# Mutating a minibinder against ApaG

The site on ApaG, a protein from Bacteroidota, posed a problem of mixed chemistry. Its strands and loops presented aromatic and aliphatic side chains among charged and polar ones, so a binder had to cover greasy surface without stranding groups that would otherwise be satisfied by water.

Target sequence: MNTLITHDIRVSVTPTYRPDHSNPEQGRYVFSYEIIIENLGAEEVRLMRRHWLIQDATGFVREVEGEGVIGQQPVLLPGEKHQYASWCPLDTEIGRMNGTYLMRRETDLSEFKVGIPEFYLIAPYLLN

Starting design, a helical minibinder of 88 residues: MSSREELEHMVRLLEEIIEEDAKDDPELRKFLEGWIEKYRAMIENLPKVSEKKIAKAYQEVFEEFAPKALEEYGKRGLSTRMLFKYFV

Computed backbone of the complex, before any changes:
Amino acid sequence: MNTLITHDIRVSVTPTYRPDHSNPEQGRYVFSYEIIIENLGAEEVRLMRRHWLIQDATGFVREVEGEGVIGQQPVLLPGEKHQYASWCPLDTEIGRMNGTYLMRRETDLSEFKVGIPEFYLIAPYLLN
Amino acid sequence: MSSREELEHMVRLLEEIIEEDAKDDPELRKFLEGWIEKYRAMIENLPKVSEKKIAKAYQEVFEEFAPKALEEYGKRGLSTRMLFKYFV
């Protein structure tokens, strides 16, 4: 689990290889990741947008940018957490992800970026 | 973005996926259309239910259909490029 705190927002990420949805003979490697976002600050915030960079072992970079997470723009009161999980299919056994969330303080509608900690997607049989 | 706009956006993404990956595959098309129908039903109920209930239902539908989509793509050997825009 990798963790990063930006502007009093904690983002924690836990990736898991999914052999049940992978097919190495066809070059398909599926990972899930669970994210916990915690508001450590004193103000209500809303998650507005996500921005991901995903790099596979060939060096090819894929970019995803869009509104919300899993179709949601969660609001976090001080001390609240939001947890979600999603999936990342890769064409290689190893990759990495990093990114940002765009957050908004609901008290004055100011926006700010929060870092998503970089993490690696590694098929466990490569690690012995 | 309102809940309606979010749901309509997801429907449009699924429609694009149908055109790219399921144009000549009736079974995959039917699966993806079932996913769309769940979101369209939610759009129809927006005036009657709270934002919190819609958000929960949306996540539940996503969690039901997304893993099945990965399985269907795997069975067919299809590229996940279009799903990538949707799942990540």

The structures and binding outcomes here are predictions, with no experimental measurements behind them. Each mutant was made from and compared with the reference, meaning the best design up to that point. All mutations were in the binder.

## K53S and F62Q

On this prediction, K53S with F62Q would make binding weaker. Both lay in helix 3, where one removed a positive charge and the other replaced a ring with an amide. Neither the starting design nor the mutant could be placed reliably on the target, so contacts offered no explanation.

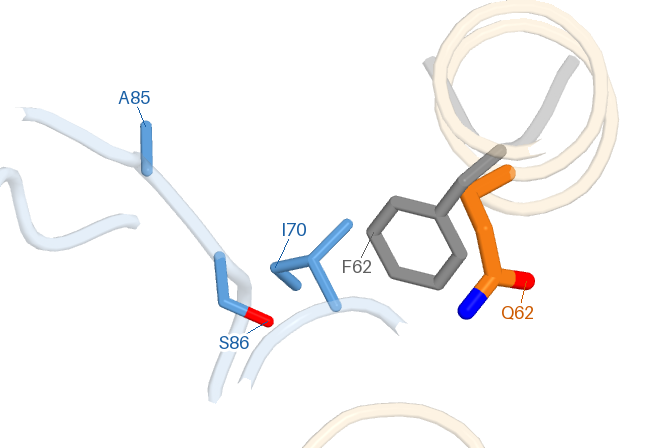
F62Q with target residues I70, A85 and S86, showing the old side chain in gray, the new one in orange and the target's residues in blue. Dashes in these pictures mark polar contacts in a single prediction; the discussion ignores those that don't recur across predictions.

## M1Q and V88D

The predicted consequence of M1Q and V88D was weakened binding. Both ends of the chain traded a hydrophobic side chain for a polar or charged one. The binding mode remained uncertain, and neither mutation could be blamed alone.

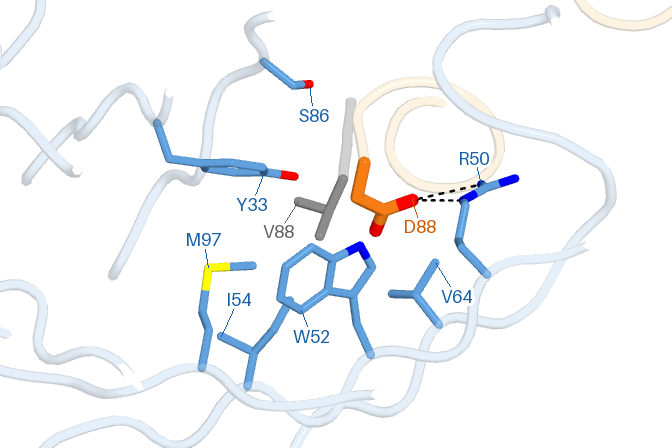
V88D with target residues including Y33, R50, W52 and V64.

## F62I and P67N

Owing to F62I and P67N, the modelled complex weakened. Helix 3 received a branched aliphatic residue in place of a ring and an amide in place of proline. There was again no dependable pose to interpret.

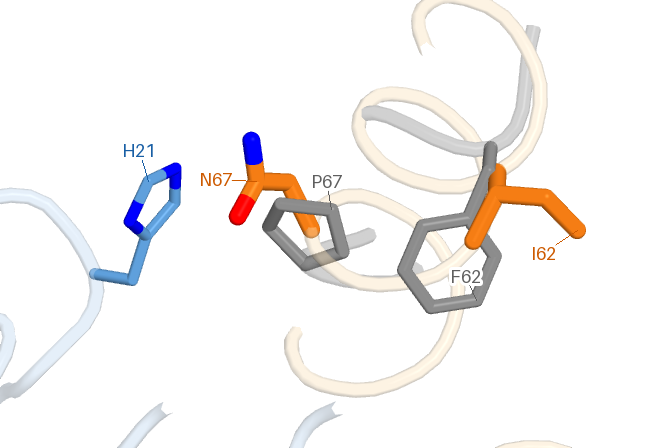
P67N and F62I with the target's H21, the old binder laid onto the new pose.

## F62A

F62A alone was predicted to make binding weaker. Cutting this helix 3 ring back to a methyl group was unfavorable in the starting sequence, though no specific contact could be tied to the loss.

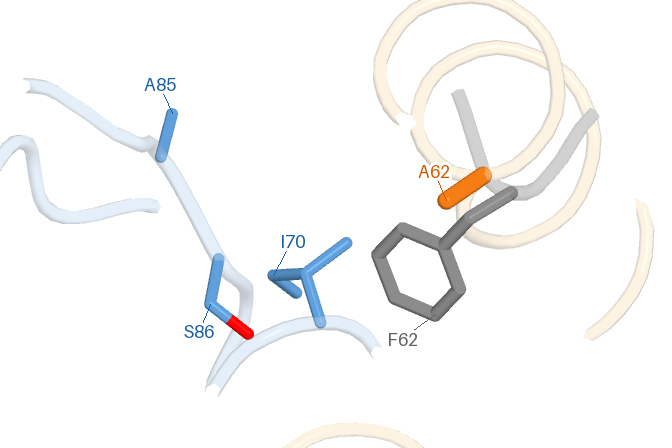
F62A with the target's I70, A85 and S86.

## F62N

The computed result of F62N was weakened binding. A small polar side chain also failed to stand in for phenylalanine, and the binder's placement stayed unresolved.

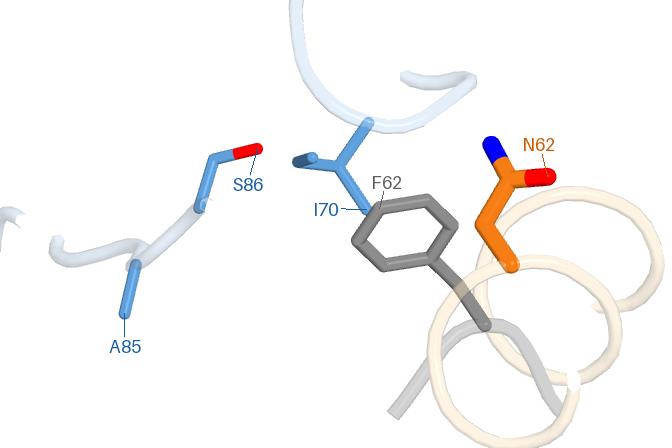
F62N with target residues I70, A85 and S86.

## E6I and F84Y

With E6I and F84Y, predicted binding stayed about as before. Helix 1 lost an acid and the ring in helix 4 gained a hydroxyl, but no reliable pose emerged. The starting design remained the reference.

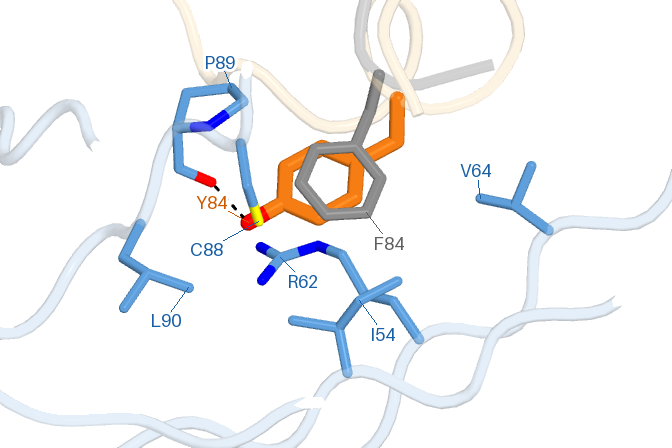
F84Y with target residues including I54, R62, V64 and P89.

## E6Q and E71D

On this prediction, E6Q with E71D would make binding far stronger. The binder now had a well-defined pose. In helix 3, D71 hydrogen-bonded to the target's H21 and rested against it, while Q6 in helix 1 only grazed the target's G71, Q72 and Q73.

The shorter acid may have suited the histidine, or removing a charge may have eased the approach to the loop, but the two effects were not separated. This mutant became the reference.

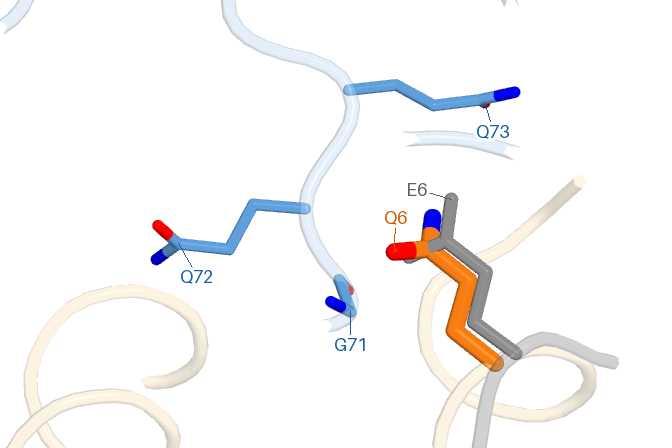
E6Q with the target's G71, Q72 and Q73.

## Q6H and Y58L

The predicted consequence of Q6H and Y58L was preserved binding. Where Q6 had made only glancing contact, H6 lay against the target's G71 and Q73 and hydrogen-bonded to the G71 backbone. In helix 3, Y58 had covered the target's I70 and Q72, whereas L58 covered G71 and Q72.

The binder's K52 also gained a salt bridge to the target's E80, and its Q59 a hydrogen bond to the target's A85 backbone. These additions brought no net benefit, and the reference was unchanged.

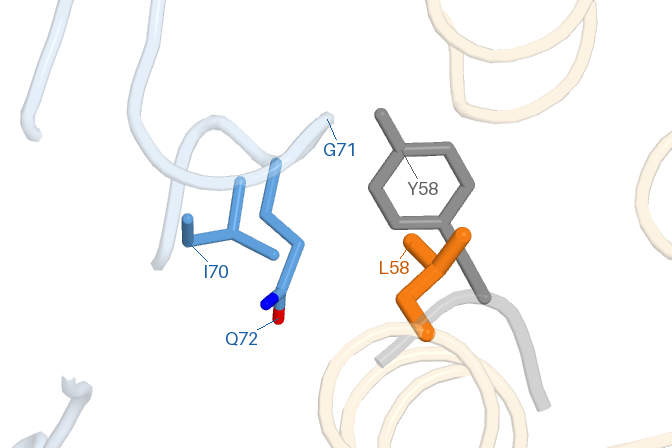
Y58L with target residues I70, G71 and Q72.

## T80I

Owing to T80I, the modelled complex weakened. This binder loop residue leaned on the target's P89 both before and after, so the contacts did not explain the loss. Threonine's hydroxyl may have been better suited to the loop, and T80 was retained.

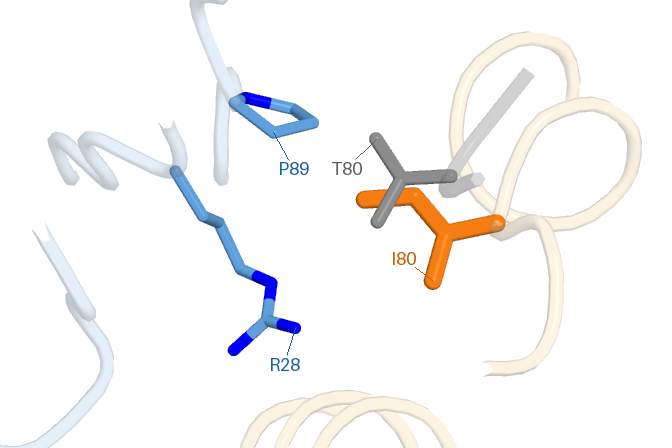
T80I with the target's R28 and P89.

## V88I

V88I was predicted to make binding stronger. The C-terminal valine had touched the target's W52 and V64 and used its backbone to hydrogen-bond to Y33, R50 and W52. Isoleucine kept only the bond to R50.

Elsewhere, the binder's E63 came against the target's W87, and its T80 left the target's P89. This thinner set of contacts did not account for the gain. I88 was carried forward.

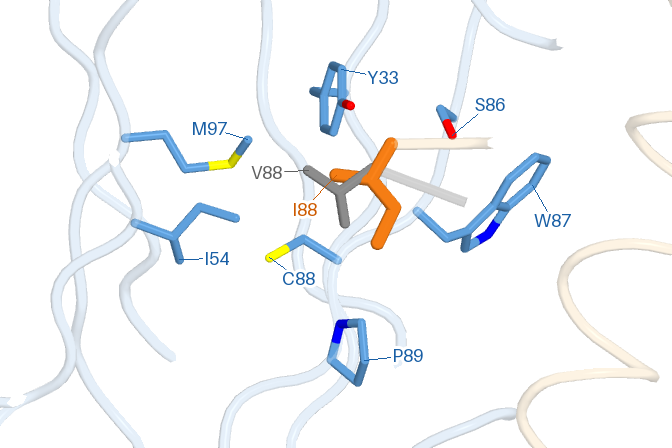
V88I with target residues including Y33, I54, W87 and M97.

## P67K

The computed result of P67K was greatly weakened binding. Proline in helix 3 had nestled against the target's H21 and W87, and with lysine the binder could no longer be placed reliably. A compact nonpolar ring probably suited those aromatic neighbors better than a long, charged chain. P67 stayed.

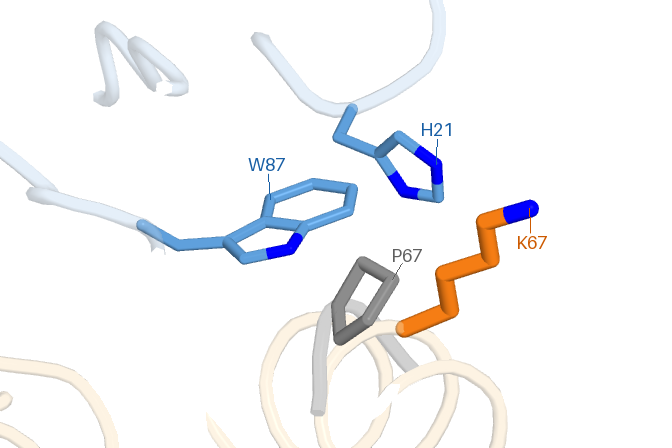
P67K with the target's H21 and W87.

## M42L and F84E

With M42L and F84E, the modelled complex strengthened. Position 42 in helix 2 made no lasting target contact with either residue. In helix 4, F84 had packed against the target's I54, R62, V64 and P89, with a backbone hydrogen bond to R50. E84 kept the P89 contact and formed a salt bridge with R62.

The binder's I88 gained contact with the target's W52 and I54, although its L70 left the target's P89 and its R81 came near the like-charged target R62. The salt bridge was a plausible source of the gain, but an internal effect of L42 could not be excluded. Both mutations entered the reference.

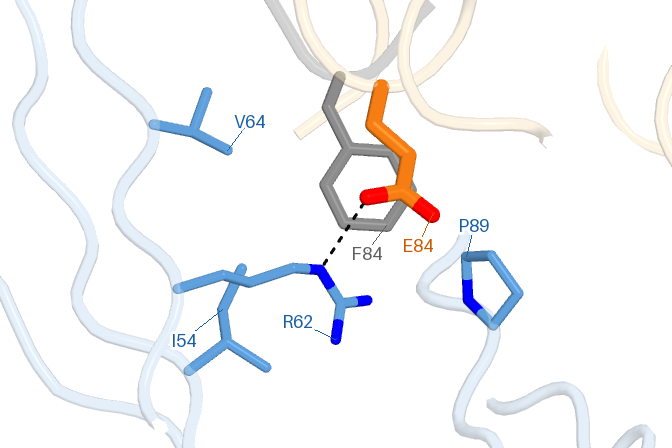
F84E with target residues I54, R62, V64 and P89.

## E84K

On this prediction, E84K would make binding weaker. Lysine still touched the target's P89, but it replaced the salt bridge to the target's R62 with adjacent positive charges. Renewed P89 contacts from the binder's L70 and T80 did not compensate, nor did a backbone hydrogen bond from its I88 to the target's W52. This single mutation supported a preference for the acid, which was kept.

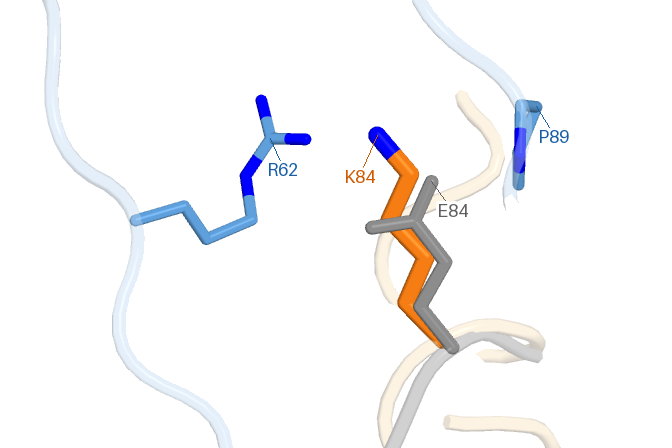
E84K with the target's R62 and P89.

## A55T

The predicted consequence of A55T was essentially unchanged binding. In helix 3, the A55 backbone had hydrogen-bonded to the target's Q72, whereas threonine merely brushed Q72 and H82. The binder's P67 also lost contact with the target's W87. The larger side chain seemed tolerated, but it was not adopted.

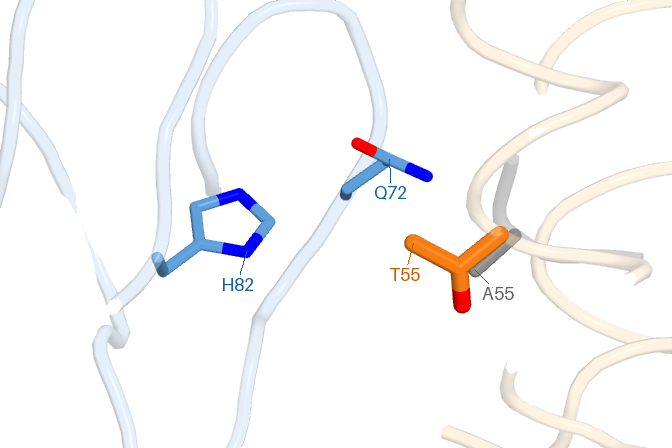
A55T with target residues Q72 and H82.

## Y58F

Owing to Y58F, the modelled complex strengthened. Tyrosine had lain against the target's I70 and Q72 and hydrogen-bonded to the I70 backbone. Phenylalanine gave up that bond and settled on G71 and Q72.

Along the same target loop, the binder's Q6 gained a hydrogen bond to the Q73 backbone, its M10 reached G71 and its Q59 reached I70. Removing the hydroxyl may have let helices 1 and 3 fit the loop better together. This mutant became the reference.

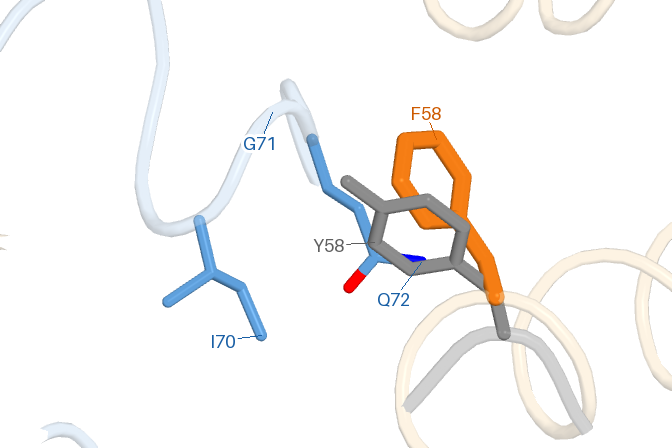
Y58F with the target's I70, G71 and Q72.

## D71H and E84Y

D71H with E84Y was predicted to make binding far weaker. H71 lost the aspartate's hold on the target's H21 and found no steady partner. Y84 touched the target's R62 and P89, but offered R62 a hydrogen bond in place of a salt bridge.

Contacts also shifted around the target's loop from I70 to Q73, where the binder's Q6 changed partners and its M10 and A55 each lost an interaction. Removing either acid could have been costly, and both were retained.

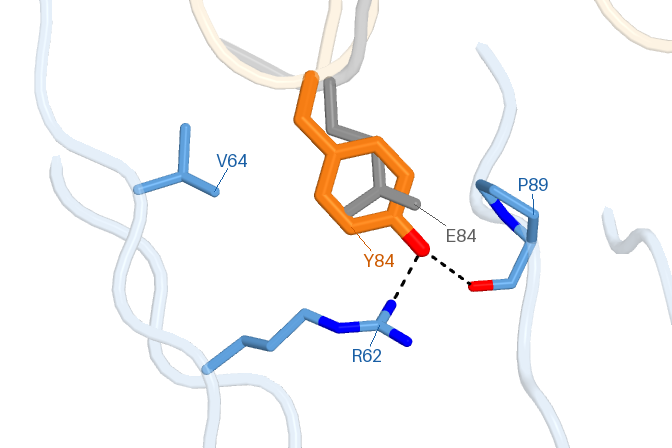
E84Y with target residues R62, V64 and P89.

## F58H and R81M

The computed result of F58H and R81M was preserved binding. H58 kept a ring against the target's G71 and Q72 and added a hydrogen bond to the I70 backbone. In helix 4, M81 had no lasting target contact, losing both the arginine's salt bridge with the target's D91 and its like-charge approach to R62. Those effects may have offset each other.

Among other shifts, the binder's L83 reached the target's W87 as its F62 and E63 left it. Neither mutation was carried forward.

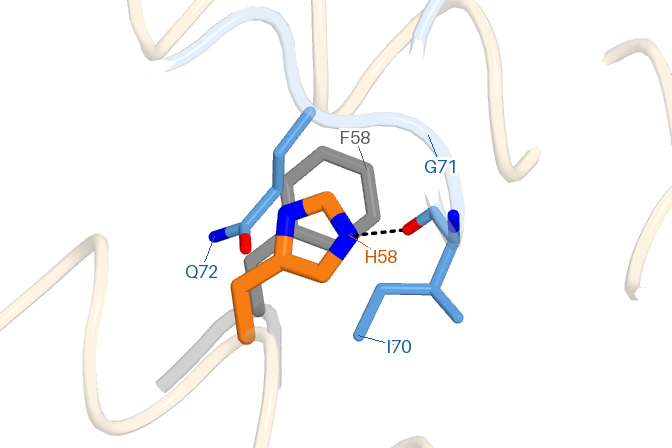
F58H with the target's I70, G71 and Q72.

## M1S

With M1S, the modelled complex held about as before. The N-terminal methionine had rested on the target's E67 and Q73, with a backbone hydrogen bond to Q73. Serine traded the packing for additional hydrogen bonds to the target's R46 and Q73, and the binder's L70 reached the target's V30. The exchange appeared even, and M1 stayed.

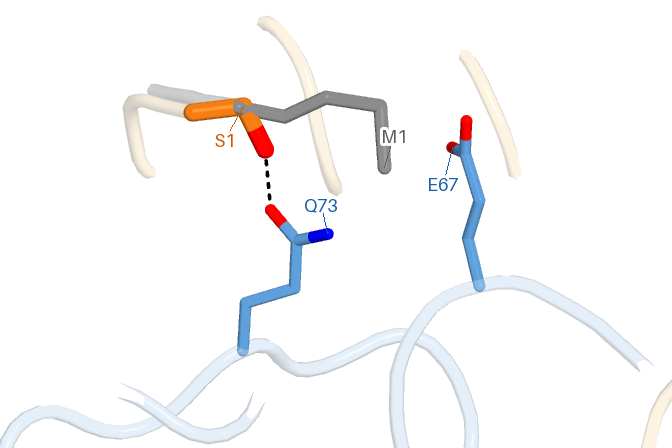
M1S with target residues E67 and Q73.

## F62A and I88V

On this prediction, F62A with I88V would make binding stronger. F62 had spanned the target's I70, S86 and W87, while alanine touched only I70. V88 kept the backbone hydrogen bond to the target's R50 and the packing against W52 and V64, but no longer reached I54 or C88.

The binder's M10 and E63 moved onto the target's I70, and E63 exchanged its contact with the target's W87 for a hydrogen bond to the A85 backbone. The binder's Q59 let go of the target's I70 and Q72.

Alanine may have made room for this rearrangement, but any benefit depended on context. F62A alone had fared worse in the starting design, and isoleucine had earlier outranked valine at position 88. Both mutations were kept, with neither credited alone.

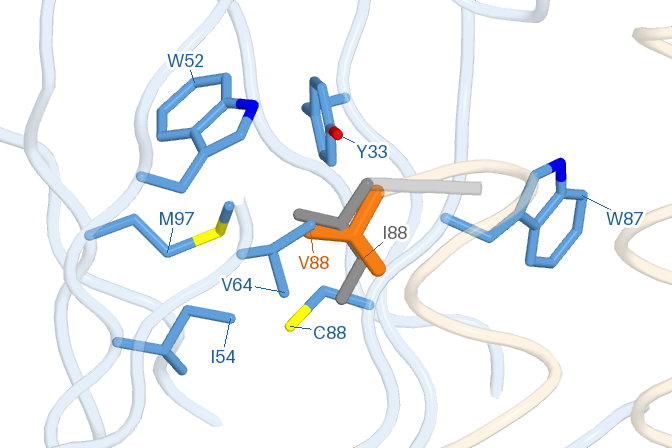
I88V with target residues including W52, I54, V64 and C88.

## The resulting design

The mutant with F62A and I88V ranked best overall and was predicted to bind far better than the start, with a confidently modelled interface. It differed from the start by E6Q, M42L, Y58F, F62A, E71D and F84E.

Final sequence: MSSREQLEHMVRLLEEIIEEDAKDDPELRKFLEGWIEKYRALIENLPKVSEKKIAKAFQEVAEEFAPKALDEYGKRGLSTRMLEKYFV

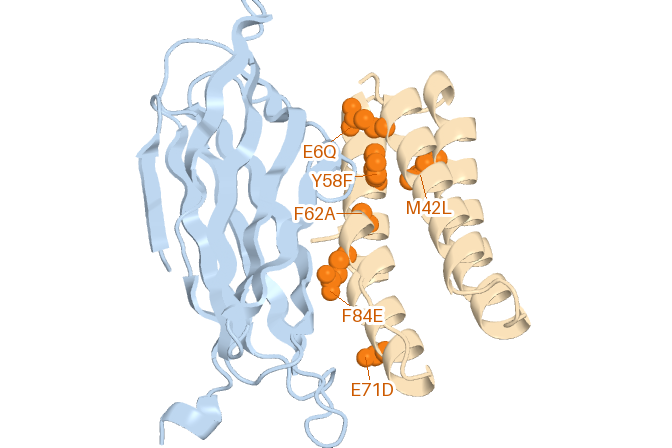
The whole final complex, with the target in pale blue, the binder in pale orange and the side chains that differ from the start as orange spheres.

## What the predictions favored

Against the target's loop from I70 to Q73, the predictions favored a mostly uncharged binder surface. It comprised an amide at position 6, hydrophobic M10 and a ring at position 58, where phenylalanine outranked tyrosine. Alanine at position 62 was favored only in the late background, together with V88.

Further along helix 3, compact P67 and aliphatic L70 covered the target's W87, while the short acid D71 engaged the target's H21. In helix 4, the preferred partner for the target's R62 was an acid at position 84. The chain ended best in a branched hydrophobic residue near the target's W52 and V64, with its backbone bonded to R50.

The predictions argued against lysine at binder position 67 or 84, isoleucine at position 80, and replacing the acids at 71 and 84 together. Extra hydrogen bonds or salt bridges did not by themselves ensure stronger predicted binding, so each side chain had to be judged together with its neighbors.